Client: What chemical problem does this site pose? The target is a TlpA family protein disulfide reductase from Chitinophaga.

Target sequence: MNAFVMIWSFWMAAAVTRVSPAELESRLNRTDSPVVVNLWATWCAPCVEELPYFEKAAKKYPGVKFIYLSLDLDDAYPHQINAFIQKLGLTGEVWWMEESNANKYASIIDAQWKGSLPATLFIHPGKKYRKFVQGAMDEGAVMREVEWLVKNKSY

Starting minibinder: MSEDEKFEKLKEEMKEKIKELIRDNKDFYKKRGIDADEAAKKFKAIYMFDDNGNLYANVYLIKDGKILGLNLYLKFKLKDGKVELEEFRELR

Here is the predicted structure of the unmutated complex.
Amino acid sequence: MNAFVMIWSFWMAAAVTRVSPAELESRLNRTDSPVVVNLWATWCAPCVEELPYFEKAAKKYPGVKFIYLSLDLDDAYPHQINAFIQKLGLTGEVWWMEESNANKYASIIDAQWKGSLPATLFIHPGKKYRKFVQGAMDEGAVMREVEWLVKNKSY
Amino acid sequence: MSEDEKFEKLKEEMKEKIKELIRDNKDFYKKRGIDADEAAKKFKAIYMFDDNGNLYANVYLIKDGKILGLNLYLKFKLKDGKVELEEFRELR
């Protein structure tokens, strides 16, 4: 087996990370950097259509951690999710929520969220900043929210 | 029965009720360019089950990886061990 095959297999296997609700909460609480958490699924066309806008923002604001949290059921994990990562060229972290009952993690995202997709959470841990946006966002909206996240002090 | 096994059973019961709902309204979907049998087979949903016996689904009708522009918000109630439809709304 040549080195290219082993390198390719390793990257495909490590692309999506499985998370529980407790791990989601712990990882979000431990980060020092501003964070964008985008809720998506491989079957959600408006979710997929907005992802390039978040990637563009990730390139412009490298100090911001971008997390693409897949809410796909387990039949998409890991292979279909990884296929979308490759197709879309995602450079942010892709996590898969292993809990299929959204009631068990909704409060970690936003107490008013009722399972709609897409949705995006903007957090700055050190500034007590938290904003949750439901619905698809165009490129201008994504850039404005990330710029606000980076430039503003806690509210 | 574990909480995970109970959840999966209720989710399967909801899926069957959703399929019935779609198939029982074929003319409604046909007028909107949706094959009800295919929609019933291929829909996707986000499920939320609370501690009060309320069961919710945001249902997305999918064909060839594309949302067909008709979303359903459904509420069921668990009554006497049965999953009963309580609320149905079309969303856009």

Consultant: The site is largely loops, mixing greasy side chains, such as the target's W43, L71 and L117, with polar ones and exposed backbone. A binder has to cover the former while offering hydrogen bonds to the latter. All structures and outcomes here are computed, and none is measured.

Client: Each round changes the baseline, the best design so far. The binder's loop residue I67 rests against the target's C44 and P46. Is the I67K variant a stronger binder?

Consultant: No, it is predicted to bind about as well, so the baseline stays. The lysine only grazes the target's A45 and E49, while a salt bridge appears between binder D4 and target K104. Isoleucine's packing seems dispensable.

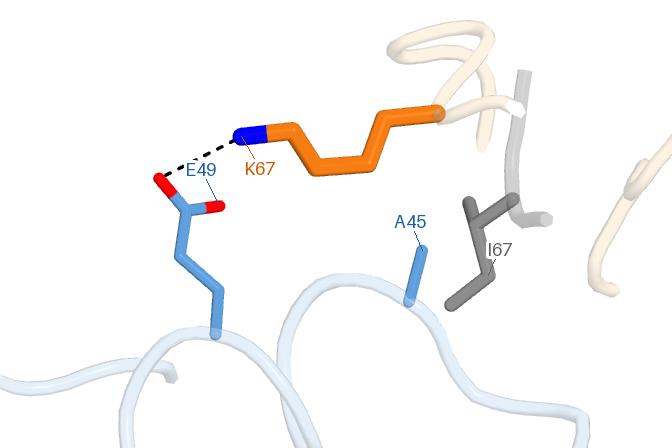
I67K near the target's A45 and E49, with the old binder laid onto the new pose, the old side chain gray, the new one orange and target residues blue. Here and below, any dashes link polar atoms that lie close in one sampled model; the text counts only contacts that most of the models share.

Client: Binder F49, in the first strand, hydrogen-bonds through its backbone to the target's N101 and N103. What does F49M do to affinity?

Consultant: Nothing meaningful in the prediction, and it is not kept. Methionine retains those bonds, which probably explains the tolerance, since they need no ring.

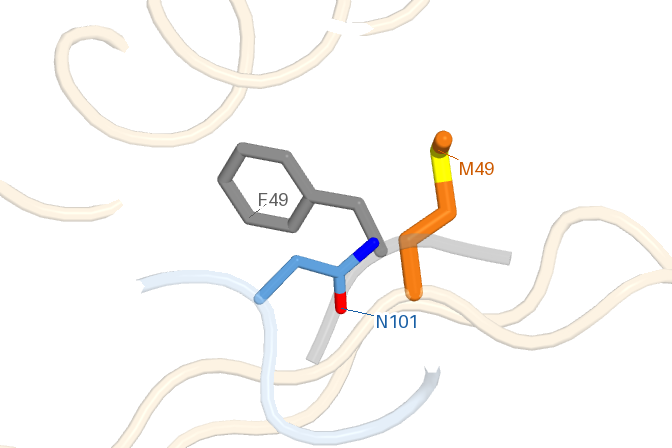
F49M beside the target's N101.

Client: Next along, binder D50 just brushes the target's N103. Does D50Y make the binder stick better?

Consultant: No, predicted binding is far worse, with no reliable pose. So faint a contact doesn't explain that; the bulky ring may crowd the interface or disturb the binder's fold.

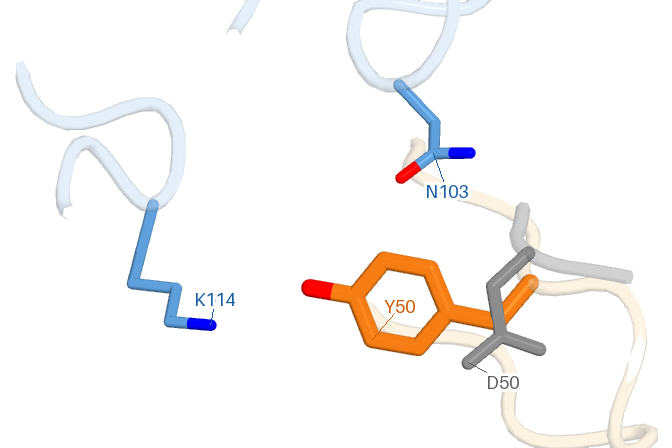
D50Y laid onto the earlier design's pose, with the target's N103 and K114.

Client: Binder Y47, on the same strand, shares a backbone hydrogen bond with the target's A102. How do you rate Y47S?

Consultant: Very harmful, most likely: the prediction finds no convincing complex. Serine has the same backbone, so I suspect the ring supports the binder's own structure.

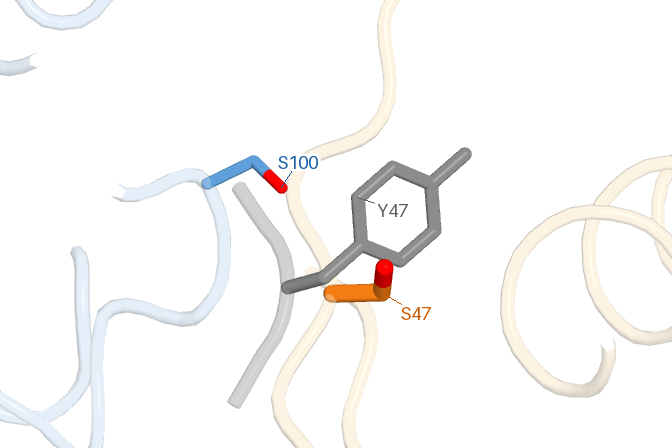
Y47S laid onto the earlier design's pose, with the target's S100.

Client: Its neighbour I46 nestles among the target's W43, L71, G115 and L117. Suppose I say I46E would impair recognition. True?

Consultant: True, predicted recognition is severely impaired, and no dependable pose emerges. Burying a carboxylate in that greasy pocket would strip away its water with little in return.

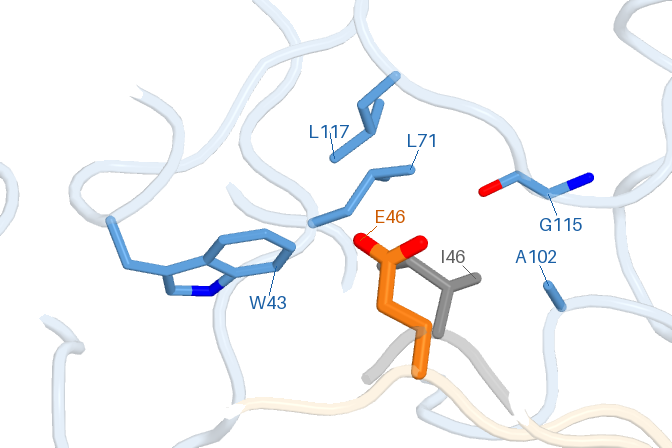
I46E laid onto the earlier design's pose, with the target's W43, L71, A102, G115 and L117.

Client: K41, in the binder's third helix, has no lasting contact with the target. Your verdict on K41E: tighter, looser or the same?

Consultant: Tighter, as predicted, and K41E joins the baseline. The glutamate makes no lasting contact either, and binder I67 comes away from the target's C44 and P46. The contacts don't explain the gain, though the charge reversal might act within the binder or at long range.

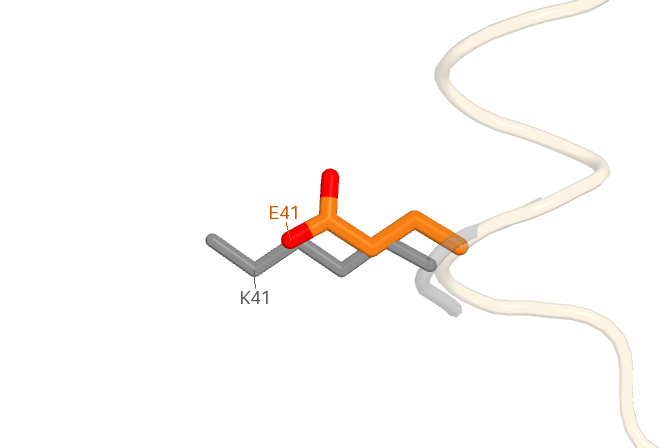
K41E, with no target residue close enough to draw.

Client: F7, in the binder's first helix, lies against the target's S100 and N101. Does F7Y give a stronger binder?

Consultant: No, a weaker one is predicted. Tyrosine still touches target N101 and hydrogen-bonds to the backbone of S100, but binder I46 loses target L71 amid other rearrangements. Accommodating the hydroxyl may cost more than its bond repays.

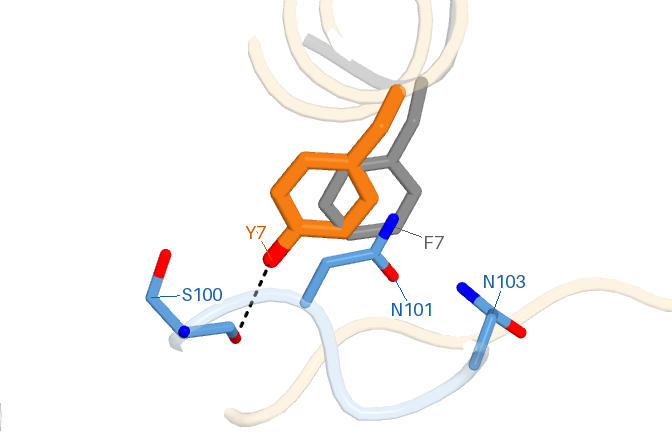
F7Y with the target's S100, N101 and N103, the old binder laid onto the new pose.

Client: The binder's loop residue L68 skims the target's A45 and P46. How does L68Y affect affinity?

Consultant: It lowers the predicted affinity. Tyrosine spreads over the target's W43 through P46 but touches them only lightly, so it seems to add bulk without a snug fit.

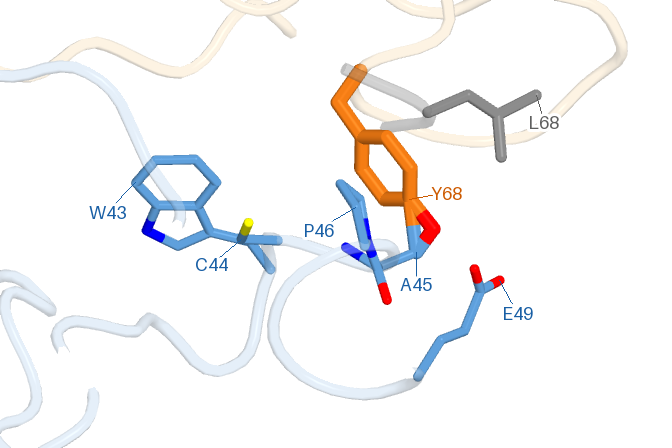
L68Y near the target's W43, C44, A45, P46 and E49.

Client: In this baseline, binder I67 leans on the target's W43 and shares a backbone hydrogen bond with its A45. Does I67P help the binder stick?

Consultant: Yes, it improves predicted binding, making K41E/I67P the baseline. Proline gives up that bond but sits against both target residues. Binder M48 also reaches the target's A106 and W113, and binder D4 pairs with target K104, while backbone bonds to target A102 and N101 lapse. Since lysine here changes little, the gain may come from proline stiffening the loop.

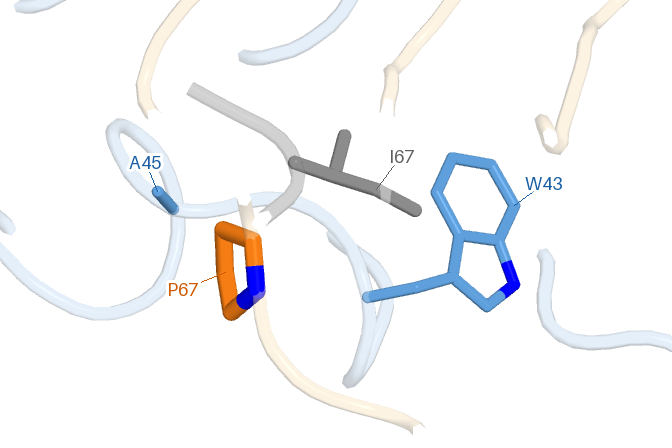
I67P against the target's W43 and A45.

Client: M14, in the binder's first helix, makes no persistent target contact. How would you rate M14Q?

Consultant: Probably harmful, going by the prediction. Glutamine also stays off the target, yet binder M48 loses the target's A106, W113 and G115. A polar replacement may unsettle the binder's internal packing.

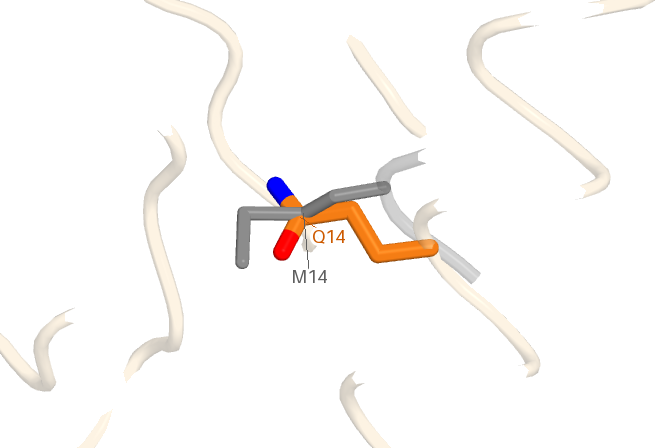
M14Q, with the old binder laid onto the new pose and no target residue near enough to draw.

Client: The binder's own A45, in the first strand, has no regular target contact. Is it true that A45G would impair recognition?

Consultant: Not true; predicted recognition stays steady, and the baseline keeps alanine. Glycine grazes target W43, and binder N58 loses its bond to the backbone of target G115. The methyl group apparently contributes little.

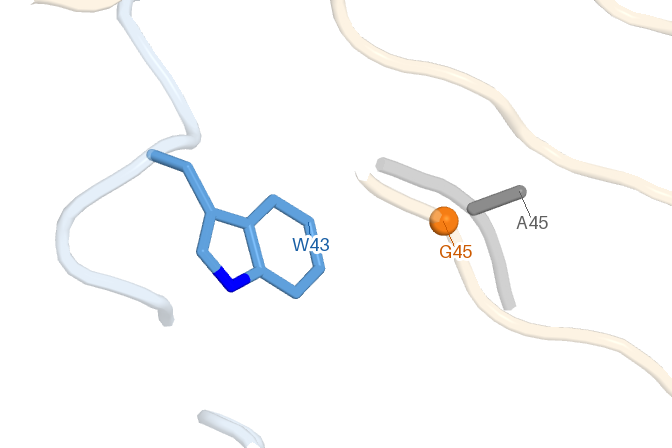
A45G near the target's W43.

Client: Binder F7 now rests only on the target's N101. Is F7E tighter, looser or the same?

Consultant: Much looser, in the model. Glutamate hydrogen-bonds to target N101 and forms a salt bridge with K104, but also approaches the like-charged E99. Binder M48 again loses part of its patch. The polar gains seem a poor substitute for the ring.

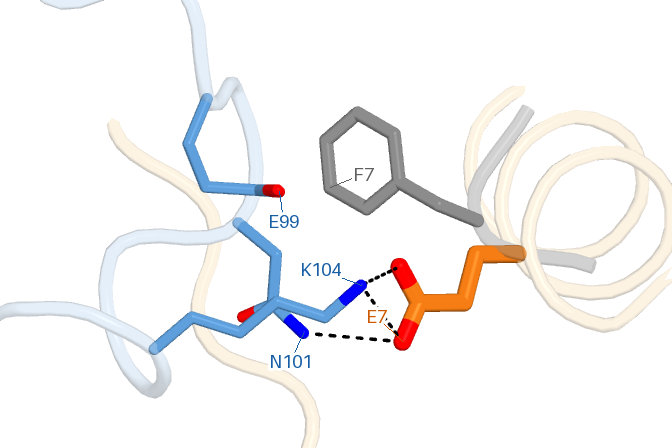
F7E with the target's E99, N101 and K104, the old binder laid onto the new pose.

Client: Binder M48, in the first strand, spans the target's A102, N103, A106, W113, K114 and G115. Is the M48F variant stronger?

Consultant: No, it is predicted to be weaker. Phenylalanine retains only the target's N103, A106 and K114. A flexible methionine can probably follow this uneven surface where a rigid ring cannot.

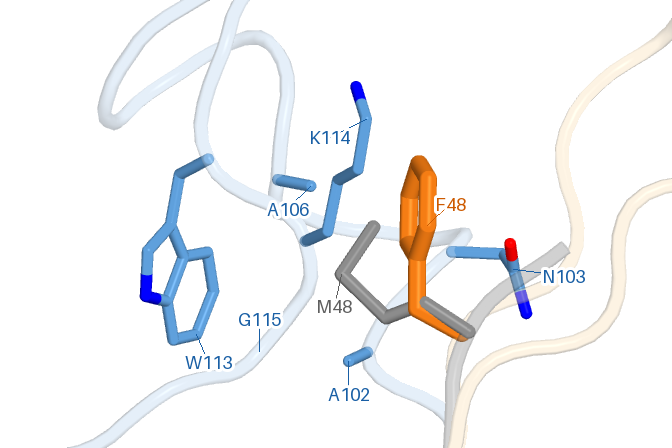
M48F with the target's A102, N103, A106, W113, K114 and G115.

Client: Binder I46 still sits among the target's W43, L71, G115 and L117. What does I46K do to affinity?

Consultant: It sharply lowers predicted affinity, leaving no trustworthy pose. With glutamate faring similarly, the pocket appears to reject charge of either sign.

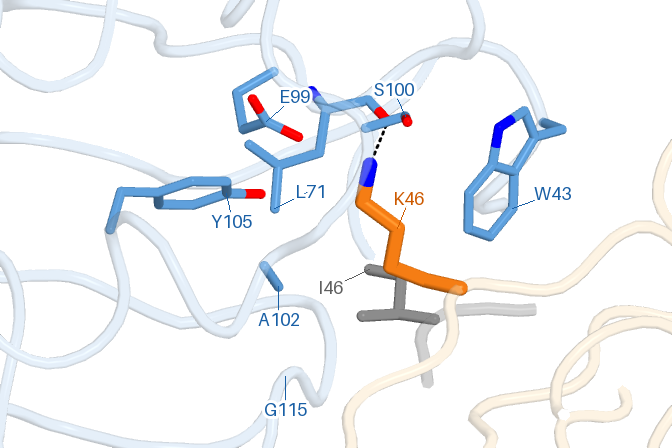
I46K with the target's W43, L71, E99, S100, A102, Y105 and G115.

Client: Y60, in the binder's second strand, covers the target's W43, C44 and L117 and hydrogen-bonds to the backbone of L117. Does Y60N stick better?

Consultant: No, it makes predicted binding much worse. Asparagine touches only target W43, and is presumably too short to cover the patch or reach that backbone.

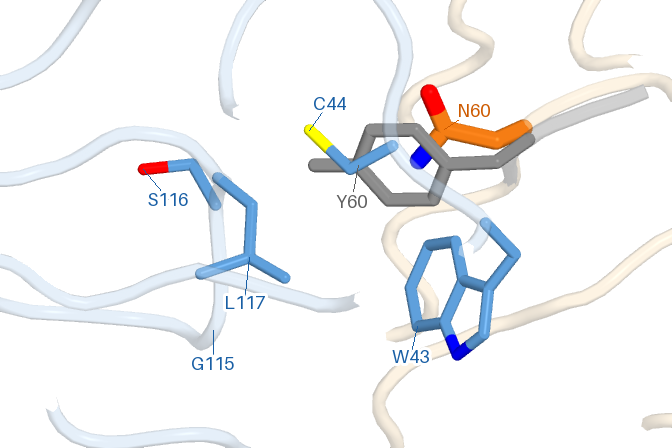
Y60N with the target's W43, C44, G115, S116 and L117.

Client: On that strand, binder N58 hydrogen-bonds to the backbone of the target's K114 and G115 and lies against G115 and S116. Your rating of N58V?

Consultant: Very harmful, the prediction suggests. Valine merely brushes the target's K114 and G115. Its side chain cannot hydrogen-bond, which likely leaves that stretch of backbone without a partner.

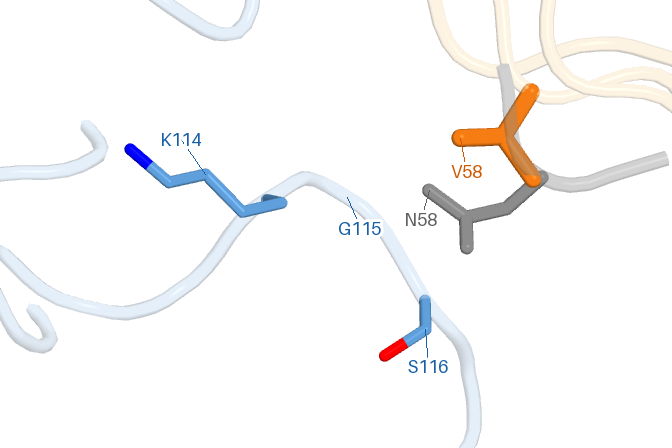
N58V with the target's K114, G115 and S116.

Client: Take binder Y60 again, with its packing and its bond to target L117. Y60W would impair recognition: true?

Consultant: True, by prediction, though less severely than asparagine. Tryptophan still covers the target's W43 and L117 but loses C44 and the hydrogen bond. An aromatic ring seems to do part of the job, with tyrosine's shape and hydroxyl doing the rest.

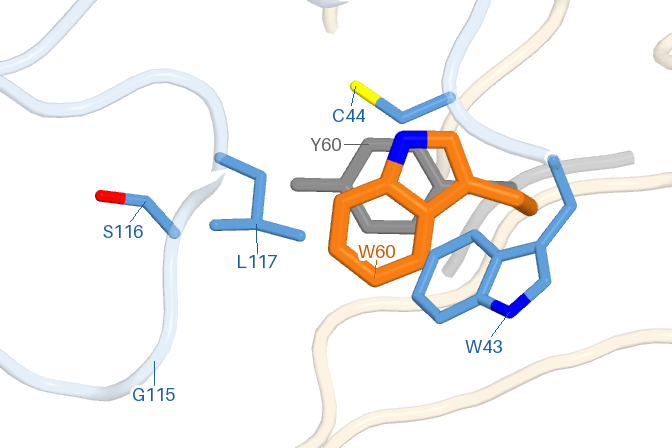
Y60W with the target's W43, C44, G115, S116 and L117.

Client: And binder F7, against the target's N101: is F7L tighter, looser or the same?

Consultant: Far looser, as computed. Leucine holds no steady contact and the pose shifts, separating binder D4 from target K104 and binder M48 from target A106 and W113. Greasiness alone seems insufficient. Tyrosine costs less than leucine or glutamate, suggesting that the flat ring helps seat the binder.

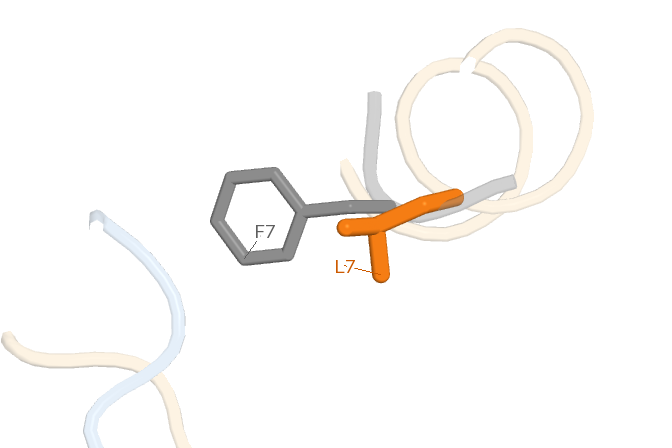
F7L, with the old binder laid onto the new pose and no target residue within drawing range.

Client: Which design comes out best overall?

Consultant: K41E/I67P, predicted to bind far better than the start, with a confidently modelled interface.

Final sequence: MSEDEKFEKLKEEMKEKIKELIRDNKDFYKKRGIDADEAAEKFKAIYMFDDNGNLYANVYLIKDGKPLGLNLYLKFKLKDGKVELEEFRELR

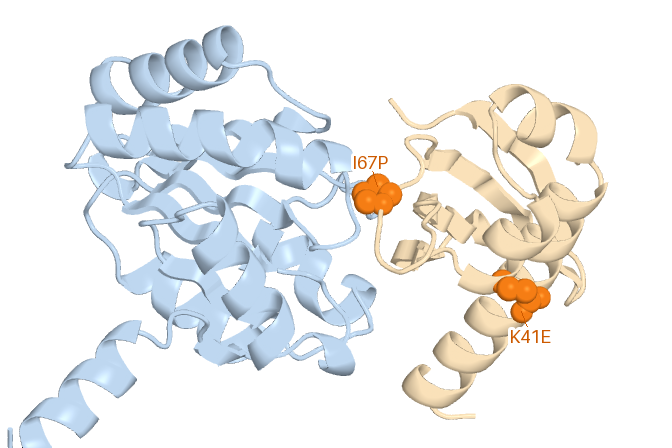
The whole final complex, with the target pale blue, the binder pale orange and the side chains that differ from the start as orange spheres.

Client: So what does this target want from a binder?

Consultant: The predictions favor a strand face that matches both its chemistries. Binder I46 supplies an uncharged, greasy side chain for the pocket by the target's W43, L71 and L117, and M48 a flexible one for the surface around the target's A106 and W113. Binder N58 offers an amide to the target's backbone at K114 and G115, while Y60 combines aromatic cover with a bond to the backbone of target L117. Around these, the predictions favor the binder having phenylalanine at 7, proline at 67 and glutamate at 41, with some freedom at 45 and 49.

They argue against charge at binder position 46, a rigid ring at 48, losing the hydrogen bonds at 58 or 60, and tyrosine at 50 or 68. They also favor keeping the binder's Y47 and M14, whose side chains may hold the binding face in shape.